The binder covered a mixed surface on a bacterial ApeI dehydratase-like domain-containing protein: the exposed edge of a β-strand, the largely nonpolar side of a neighbouring helix, and loops rich in aromatic and basic residues. An 85-residue minibinder, it laid its first strand along that edge and its first helix beside the target's helix. All structures and effects on binding described here were predicted by a model and are not experimental results.

Target sequence: MTKNEQEAWYSLTNIKRTSSNEIFADAIAYENSPWFSGHFPGEPILPGVAQLGMVFNVIKRVCGKNWKISGVKRVKFKRIIKPGDKIKIITNKKDDENSLHTFQVMVDSHIACSGILAVEKITDKNIG

Starting binder: SEGDEFFEILEQLREILSLLLPELYFDPDEDYELDIEIREEDGKTIVEVYITVTDKKTGSTTTYYFVFEYVGGELRLRKARIYRN

In silico complex, binder last:
């Protein structure tokens, strides 16, 4: 379907709060994702921006949809993620206002991407 | 799409940064650090991007700095600088 029936280039599963501030999720990037088919024949790689999207979706699934990203801080990309890699995402709320979340994207117990996601509550200024 | 404005911006950043920097080359002798800040200024969305690349062997850093304006659903590059030490 043209309406992004799946929408996701990946799946998020086993999303769980492991403490008041910590969330775990599992993910797998699909081999047939459009991100891979157009990015380097013979060497498909999950782009860093897709990794940030995964992290934000984890936060939205737990914290609700009334948040928008205001930035990312100190994001480091340490390993290439390939299609079919078993990905673990770990986020930790760092402040009492829920505006800063550290995150780690891991493959095989190694950090592939880490950083801080900054979010802010959506104000209802637009009445549609 | 189901993405918020950030993902629309992020998709366009991916396209633009791929043209300016190879998006996917990871050298084990380099560290990459990315900062993105999104703010509103006079009803416009401003996007600042820092990409810092550190050569682990020498400790030398290069920082790529971009400022974009997000207007009418499109990023427009307003400023680009390269800093080296």
């Amino acid at each position: 379907m043209t309406k992004n029936e799946q929408e996701a280039w990946y799946s998020l599963t086993n999303i769980k709060r492991t403490s008041s501030n910590e969330i775990f999720a599992d993910a797998i990037a699909y081999e047939n994702s459009p991100w891979f088919s157009g990015h380097f024949p013979g060497e498909p790689i999950l782009p860093g921006v897709a990794q940030l999207g995964m992290v934000f979706n984890v936060i939205k699934r737990v914290c609700g949809k009334n948040w928008k990203i205001s930035g990312v801080k100190r994001v480091k990309f340490k390993r290439i993620i390939k299609p079919g890699d078993k990905i673990k995402i770990i986020t930790n709320k760092k402040d009492d206002e829920n505006s800063l979340h550290t995150f780690q994207v891991m493959v095989d117990s190694h950090i592939a991407c880490s950083g801080i996601l900054a979010v802010e509550k959506i104000t209802d200024k637009n009445i549609g | 799409s189901e993405g918020d404005e950030f993902f629309e911006i992020l998709e366009q950043l991916r396209e633009i940064l791929s043209l300016l920097l190879p998006e996917l080359y990871f050298d084990p002798d380099e560290d990459y650090e990315l900062d993105i800040e999104i703010r509103e200024e006079d009803g416009k969305t401003i996007v600042e991007v820092y990409i810092t690349v550190t050569d682990k062997k020498t400790g030398s850093t290069t920082t790529y700095y971009f400022v974009f304006e997000y207007v009418g659903g499109e990023l427009r590059l307003r400023k680009a600088r390269i800093y080296r030490n």

A script chose the mutations, and each mutant was built on and compared with the reference, meaning the best design up to that point. Mutations always refer to the binder.

The first mutant was F6Y+L34E. F6, in the helix, had rested on target I69, while strand residue L34 made a backbone hydrogen bond to target V75 and touched F77. The modelled interface deteriorated badly, and no reliable pose emerged. Putting a carboxylate in a nonpolar site is costly, which makes L34E a suspect, although the mutations were not separated.

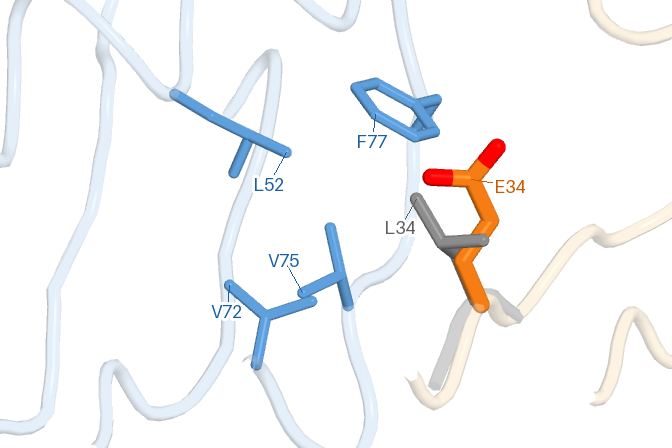
L34E overlaid on the reference pose near target L52, V72, V75 and F77, with the old side chain gray, the new one orange and target residues blue. These views use one predicted model apiece and draw its polar contacts as dashes; the text follows the consensus of the predictions, so the two can differ.

E33D+L34M changed adjacent strand residues, E33 lying against target R74 and K76, and L34 against target F77. By the model, this mutant was far less likely to bind. D33 kept its neighbours and M34 its backbone bond, but the contact with F77 vanished and the binder shifted. Flexible methionine may have filled the site less well than leucine.

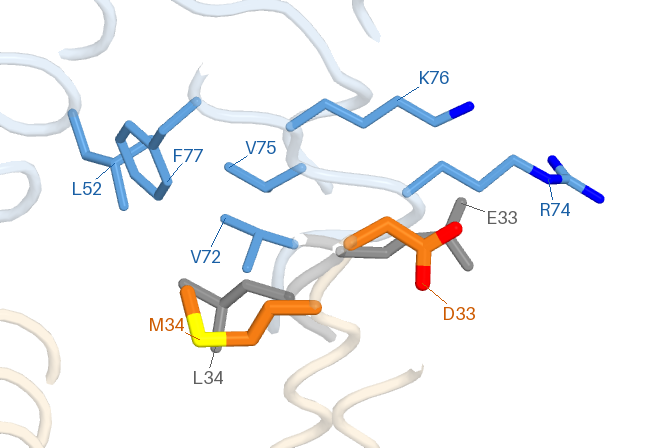
L34M and E33D with target R74, V75, K76 and F77.

In F6L+I38S, the residues replaced were the ring on target I69 and a strand isoleucine that touched target S70 and paired with its backbone. The modelled interface deteriorated. L6 reached I69 and S70, and S38 still hydrogen-bonded to the S70 backbone, but the pose moved. Both side chains were smaller, and a new salt bridge from binder E37 to target K73 apparently could not offset the lost nonpolar surface.

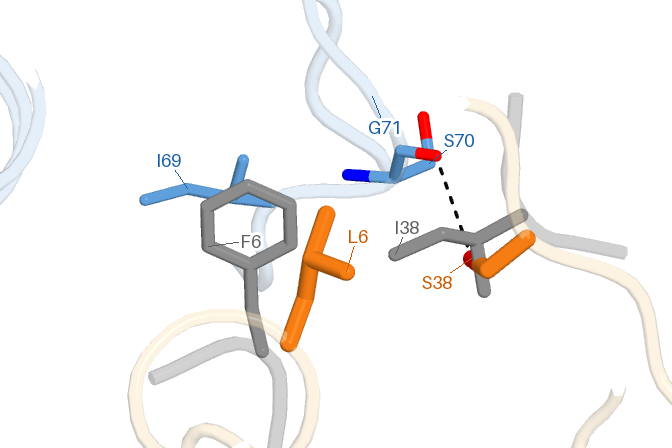
F6L and I38S beside target I69, S70 and G71.

E2Q+D35Y paired a loop position without steady target contact with a strand aspartate that touched target K73 and hydrogen-bonded to the backbone of R74. The result was less likely to bind, by the model. Q2 remained uninvolved, while Y35 kept K73 but lost the hydrogen bond, and the binder shifted. A short polar side chain probably suited position 35 better than a ring.

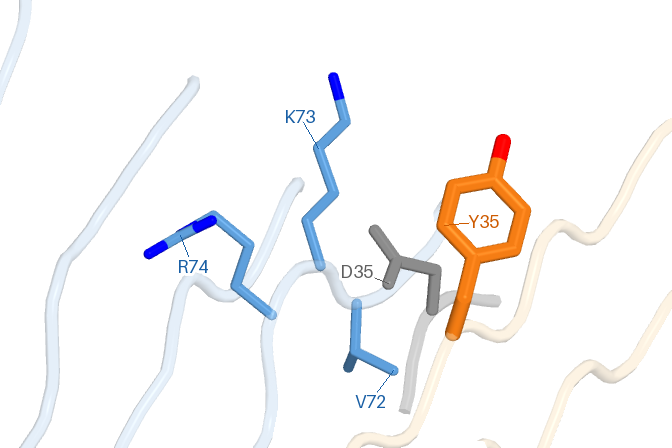
D35Y next to target V72, K73 and R74.

F7E+D35N altered that same aspartate along with helix residue F7, which had lain over target G53 and F56. The modelled interface improved, and this mutant became the reference. E7 stayed against F56 and added a hydrogen bond to target N57, while N35 preserved the aspartate's contacts. Elsewhere, binder L10 reached target L52, binder L21 reached target F77, and binder E23 hydrogen-bonded to target H39. The helix may have seated better, but neither mutation could be credited alone.

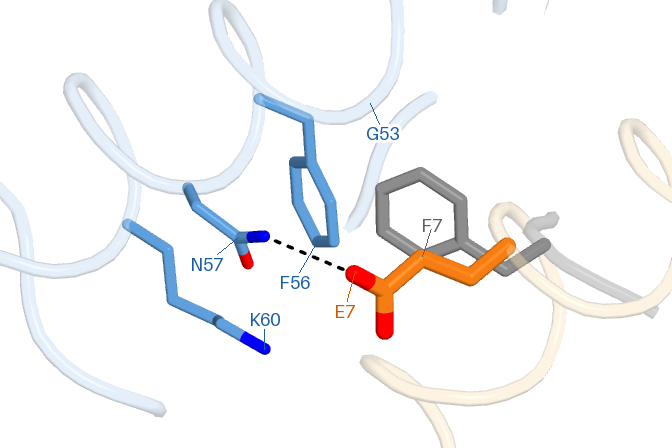
F7E with target G53, F56, N57 and K60.

Next came R14H+R81K. Helix residue R14 had touched target V49 and hydrogen-bonded to the backbone of target W35, whereas R81 had no steady partner. By the model, binding became less likely. H14 sat against target H39, P47 and V49 without that backbone bond, and several contacts gained in the previous step disappeared. Since K81 also stayed clear of the target, the loss of arginine's reach at 14 was the likelier cause.

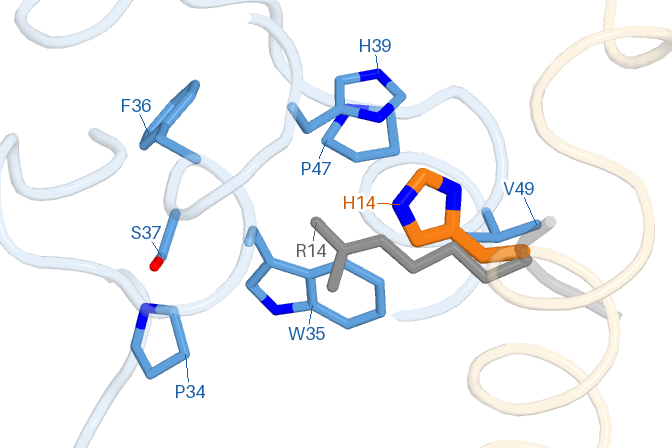
R14H among target W35, H39, P47 and V49.

I36H+E37P fell in the middle of the binder's strand, where I36 touched target V72 and paired with its backbone, and E37 only grazed target S70 and G71. The modelled interface deteriorated severely, leaving no trustworthy pose. Proline lacks a backbone NH and tends to distort strands, while histidine brought polarity to a nonpolar contact. Either could have disrupted the pairing.

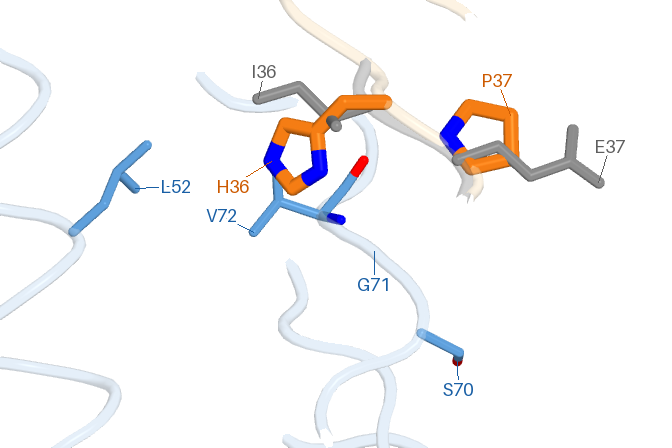
I36H and E37P overlaid on the reference pose beside target S70, G71 and V72.

F26R+L34Y replaced a loop phenylalanine nestled against target F77, K78, R79 and I80, and the leucine paired with the backbone of target R74 and V75. This mutant was less likely to bind, by the model. Y34 kept the pairing and touched V75 and F77, but R26 found no lasting contact. Arginine plausibly fared poorly beside a target loop that was already positively charged.

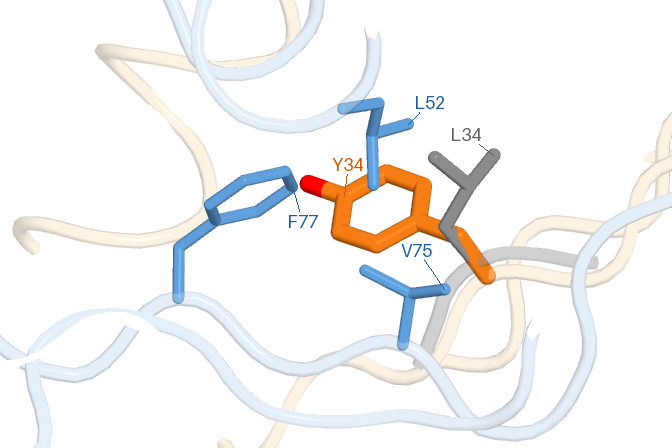
L34Y with target L52, V75 and F77.

R14H+F26Y revisited the arginine bonded to the target W35 backbone and the ring on target residues 77 to 80. The modelled interface again deteriorated. H14 hydrogen-bonded to target H39, while Y26 touched only target I45 and I80 in a shifted pose. The added hydroxyl may have displaced the ring, though R14H had already appeared in a weaker mutant.

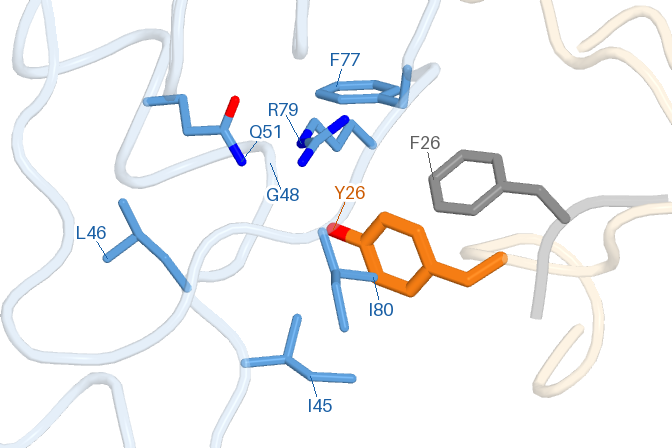
F26Y near target I45, F77, R79 and I80.

In E23N+Y32N, loop residue E23 had lain against target H39 and F40, with hydrogen bonds to H39 and the G48 backbone, and strand residue Y32 had just brushed target V75 and K76. Binding was less likely, by the model. N32 gained a hydrogen bond to the target F77 backbone, but N23 lost steady contact and the binder moved. Asparagine was perhaps too short to stand in for glutamate.

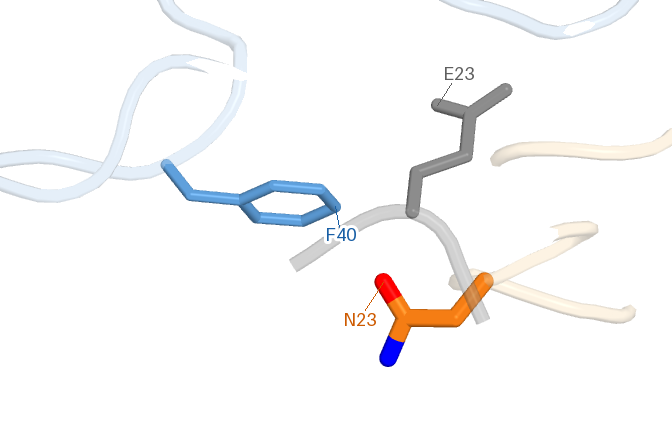
E23N near target F40, with the old binder overlaid on the new pose.

E11F+I36M combined a helix position that had no steady contact with the strand residue on target V72. The modelled interface improved, making this the new reference. F11 settled against target P34 and W35, and M36 retained both side-chain contact and backbone pairing with V72. Binder F6 also reached target L52, and binder E7 left target F56 for a hydrogen bond to W9. Covering proline and tryptophan with an aromatic ring was an attractive explanation, but methionine may have contributed too.

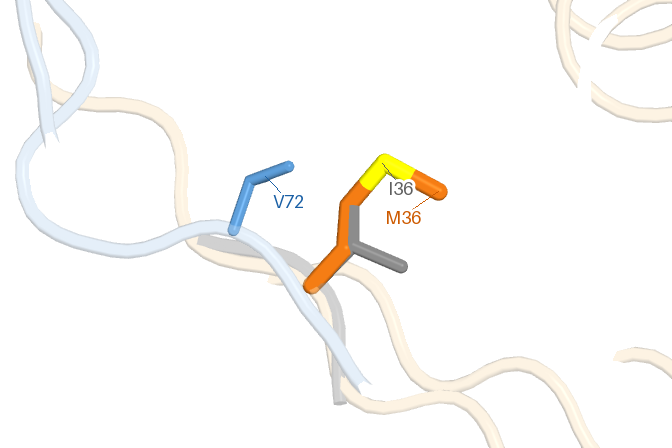
I36M against target V72.

F6Y+L10F enlarged neighbouring helix residues: F6 touched target L52, G53, F56 and I69, and L10 touched target V49 and L52. The modelled interface was about as good as before, so the reference stayed. Both residues gave up L52, but Y6 hydrogen-bonded to target N57 and F10 reached I69. Gains and losses seemed to cancel. Tyrosine was tolerable here, adding to the suspicion on L34E in the first mutant.

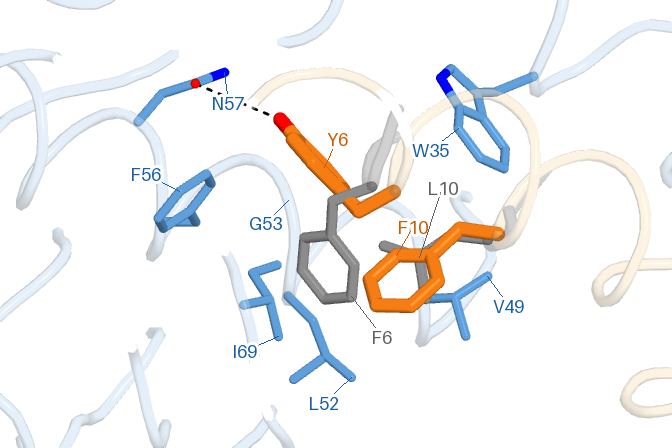
F6Y and L10F with target V49, L52, F56, N57 and I69.

L10I+L24V changed the leucine on target V49 and L52 and a loop leucine on target F40 and I45. By the model, the likelihood of binding was essentially unchanged, and the mutations were not kept. I10 touched target W35 instead, V24 retained only F40, and binder D4 formed a salt bridge with target K60. These sites apparently allowed some variation in nonpolar shape.

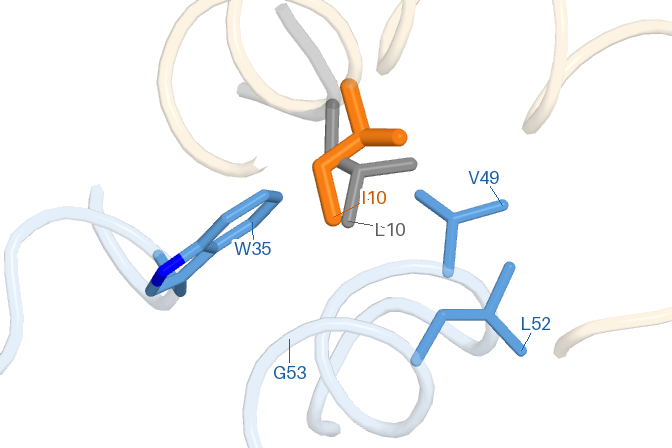
L10I near target W35, V49, L52 and G53.

F11L+I38W replaced the ring on target P34 and W35 and the isoleucine on target I69 and S70. The mutant was much less likely to bind, by the model. L11 held only W35, while W38 kept its backbone pairing and spread onto target G71. The pose shifted, and binder F6 and E7 lost target L52 and W9, respectively. Tryptophan's bulk may have pushed the binder aside just as the smaller leucine loosened the helix.

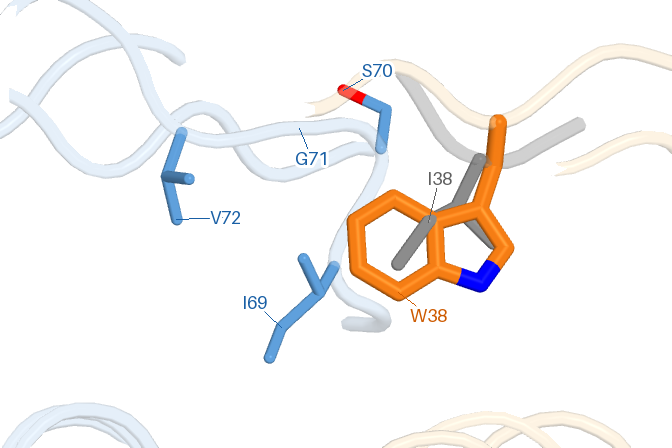
I38W beside target I69, S70, G71 and V72.

Y32H+E37K involved strand residues at the fringe of the interface, Y32 skimming target V75 and K76, and E37 skimming target S70 and G71. The modelled interface improved, and the mutant took over as reference. Both new side chains remained just as peripheral, and binder E23 even lost its hydrogen bond to target H39. The contacts did not explain this gain.

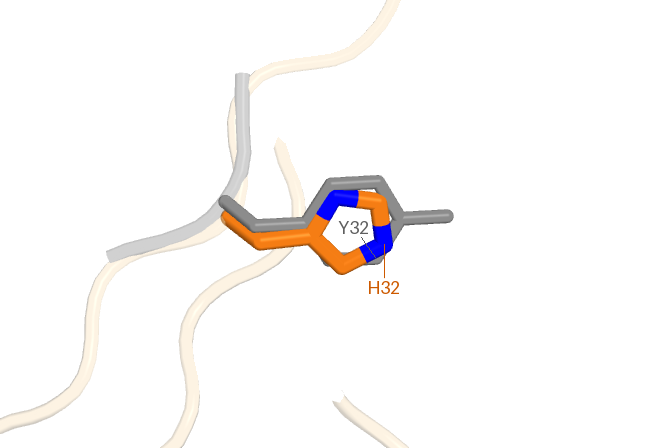
Y32H, with no target residue close enough to be drawn.

F6M+E33K exchanged the ring spanning target L52, G53, F56 and I69, and a glutamate that touched target R74 and formed a salt bridge with K76. The modelled interface deteriorated. M6 kept only I69, and K33 stayed by R74 without the salt bridge. Reduced nonpolar coverage and a positive charge among basic residues were both plausible causes.

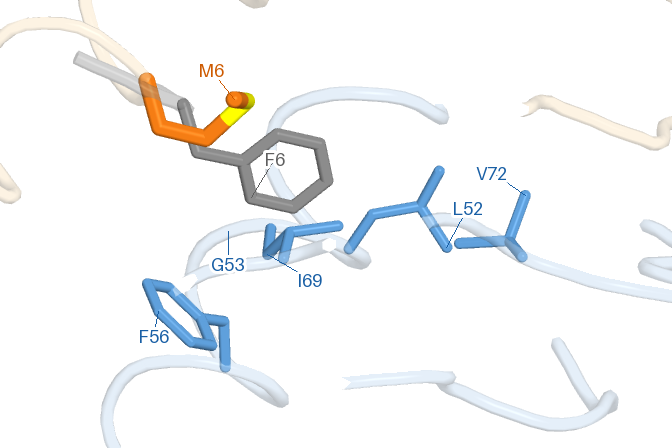
F6M with target L52, G53, F56 and I69.

F6W+R14H changed the same ring together with R14, which by then rested on target W35. By the model, binding became far less likely. W6 traded target L52 for N57, and H14 touched target W35, H39, P47 and V49, but binder L10 and L17 lost target L52 and V49, respectively. The new rings may have held the helix away from the surface despite making contacts of their own.

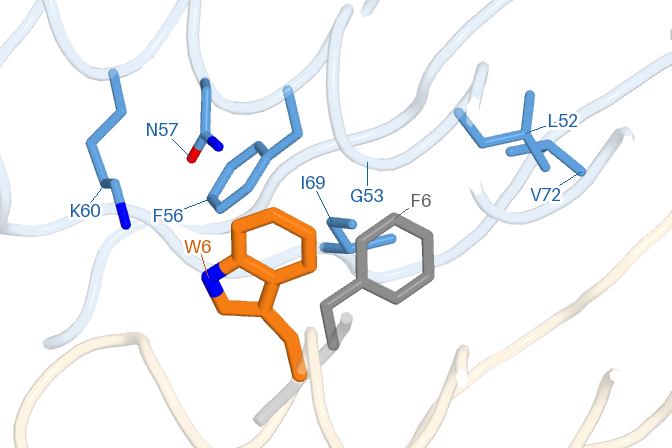
F6W among target L52, G53, F56, N57 and I69.

L10K+L17R substituted helix leucines that both touched target V49, with L10 also on target L52. The modelled interface deteriorated sharply. Neither new residue made steady contact, the pose shifted, and binder F6 lost target L52, F56 and I69. This nonpolar patch presumably offered nothing to repay the cost of stripping water from charged groups.

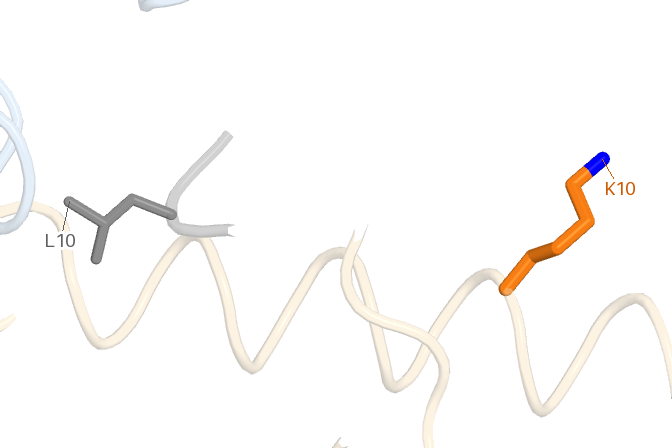
L10K with the old binder overlaid on the new pose and no target residue close enough to be drawn.

The best design overall was the Y32H+E37K mutant, which carried F7E+E11F+Y32H+D35N+I36M+E37K relative to the start. Its interface was confidently predicted, and by the model it was far more likely to bind than the starting binder.

Final binder: SEGDEFEEILFQLREILSLLLPELYFDPDEDHELNMKIREEDGKTIVEVYITVTDKKTGSTTTYYFVFEYVGGELRLRKARIYRN

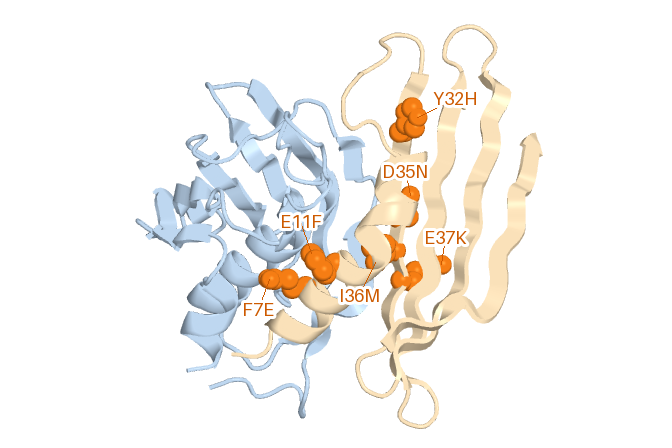
The final complex, with the target pale blue, the binder pale orange and side chains that differ from the start shown as orange spheres.

For this target, the predictions favored an unbroken binder strand whose residues 34, 36 and 38 paired with the backbone of target S70, V72, R74 and V75. The preferred side chains there were nonpolar and moderate in size: leucine at 34, methionine or isoleucine at 36, and isoleucine at 38. A short polar residue suited 35, and glutamate at 33 complemented target K76.

On the binder's helix, they favored phenylalanine at 6 over target L52, G53, F56 and I69, with tyrosine tolerated, and nonpolar residues at 10 and 17 near target V49. Phenylalanine at 11 and arginine at 14 covered target W35, and glutamate suited 7. In the binder's loop, E23 and a nonpolar residue at 24 met target F40, while F26 covered target residues 77 to 80.

The predictions argued against charge at binder positions 10, 17, 26 and 34, lysine at 33, proline within the pairing strand, tryptophan at 6 or 38, and histidine at 14 or 36. Because mutations always came in pairs, each of these preferences remained an inference.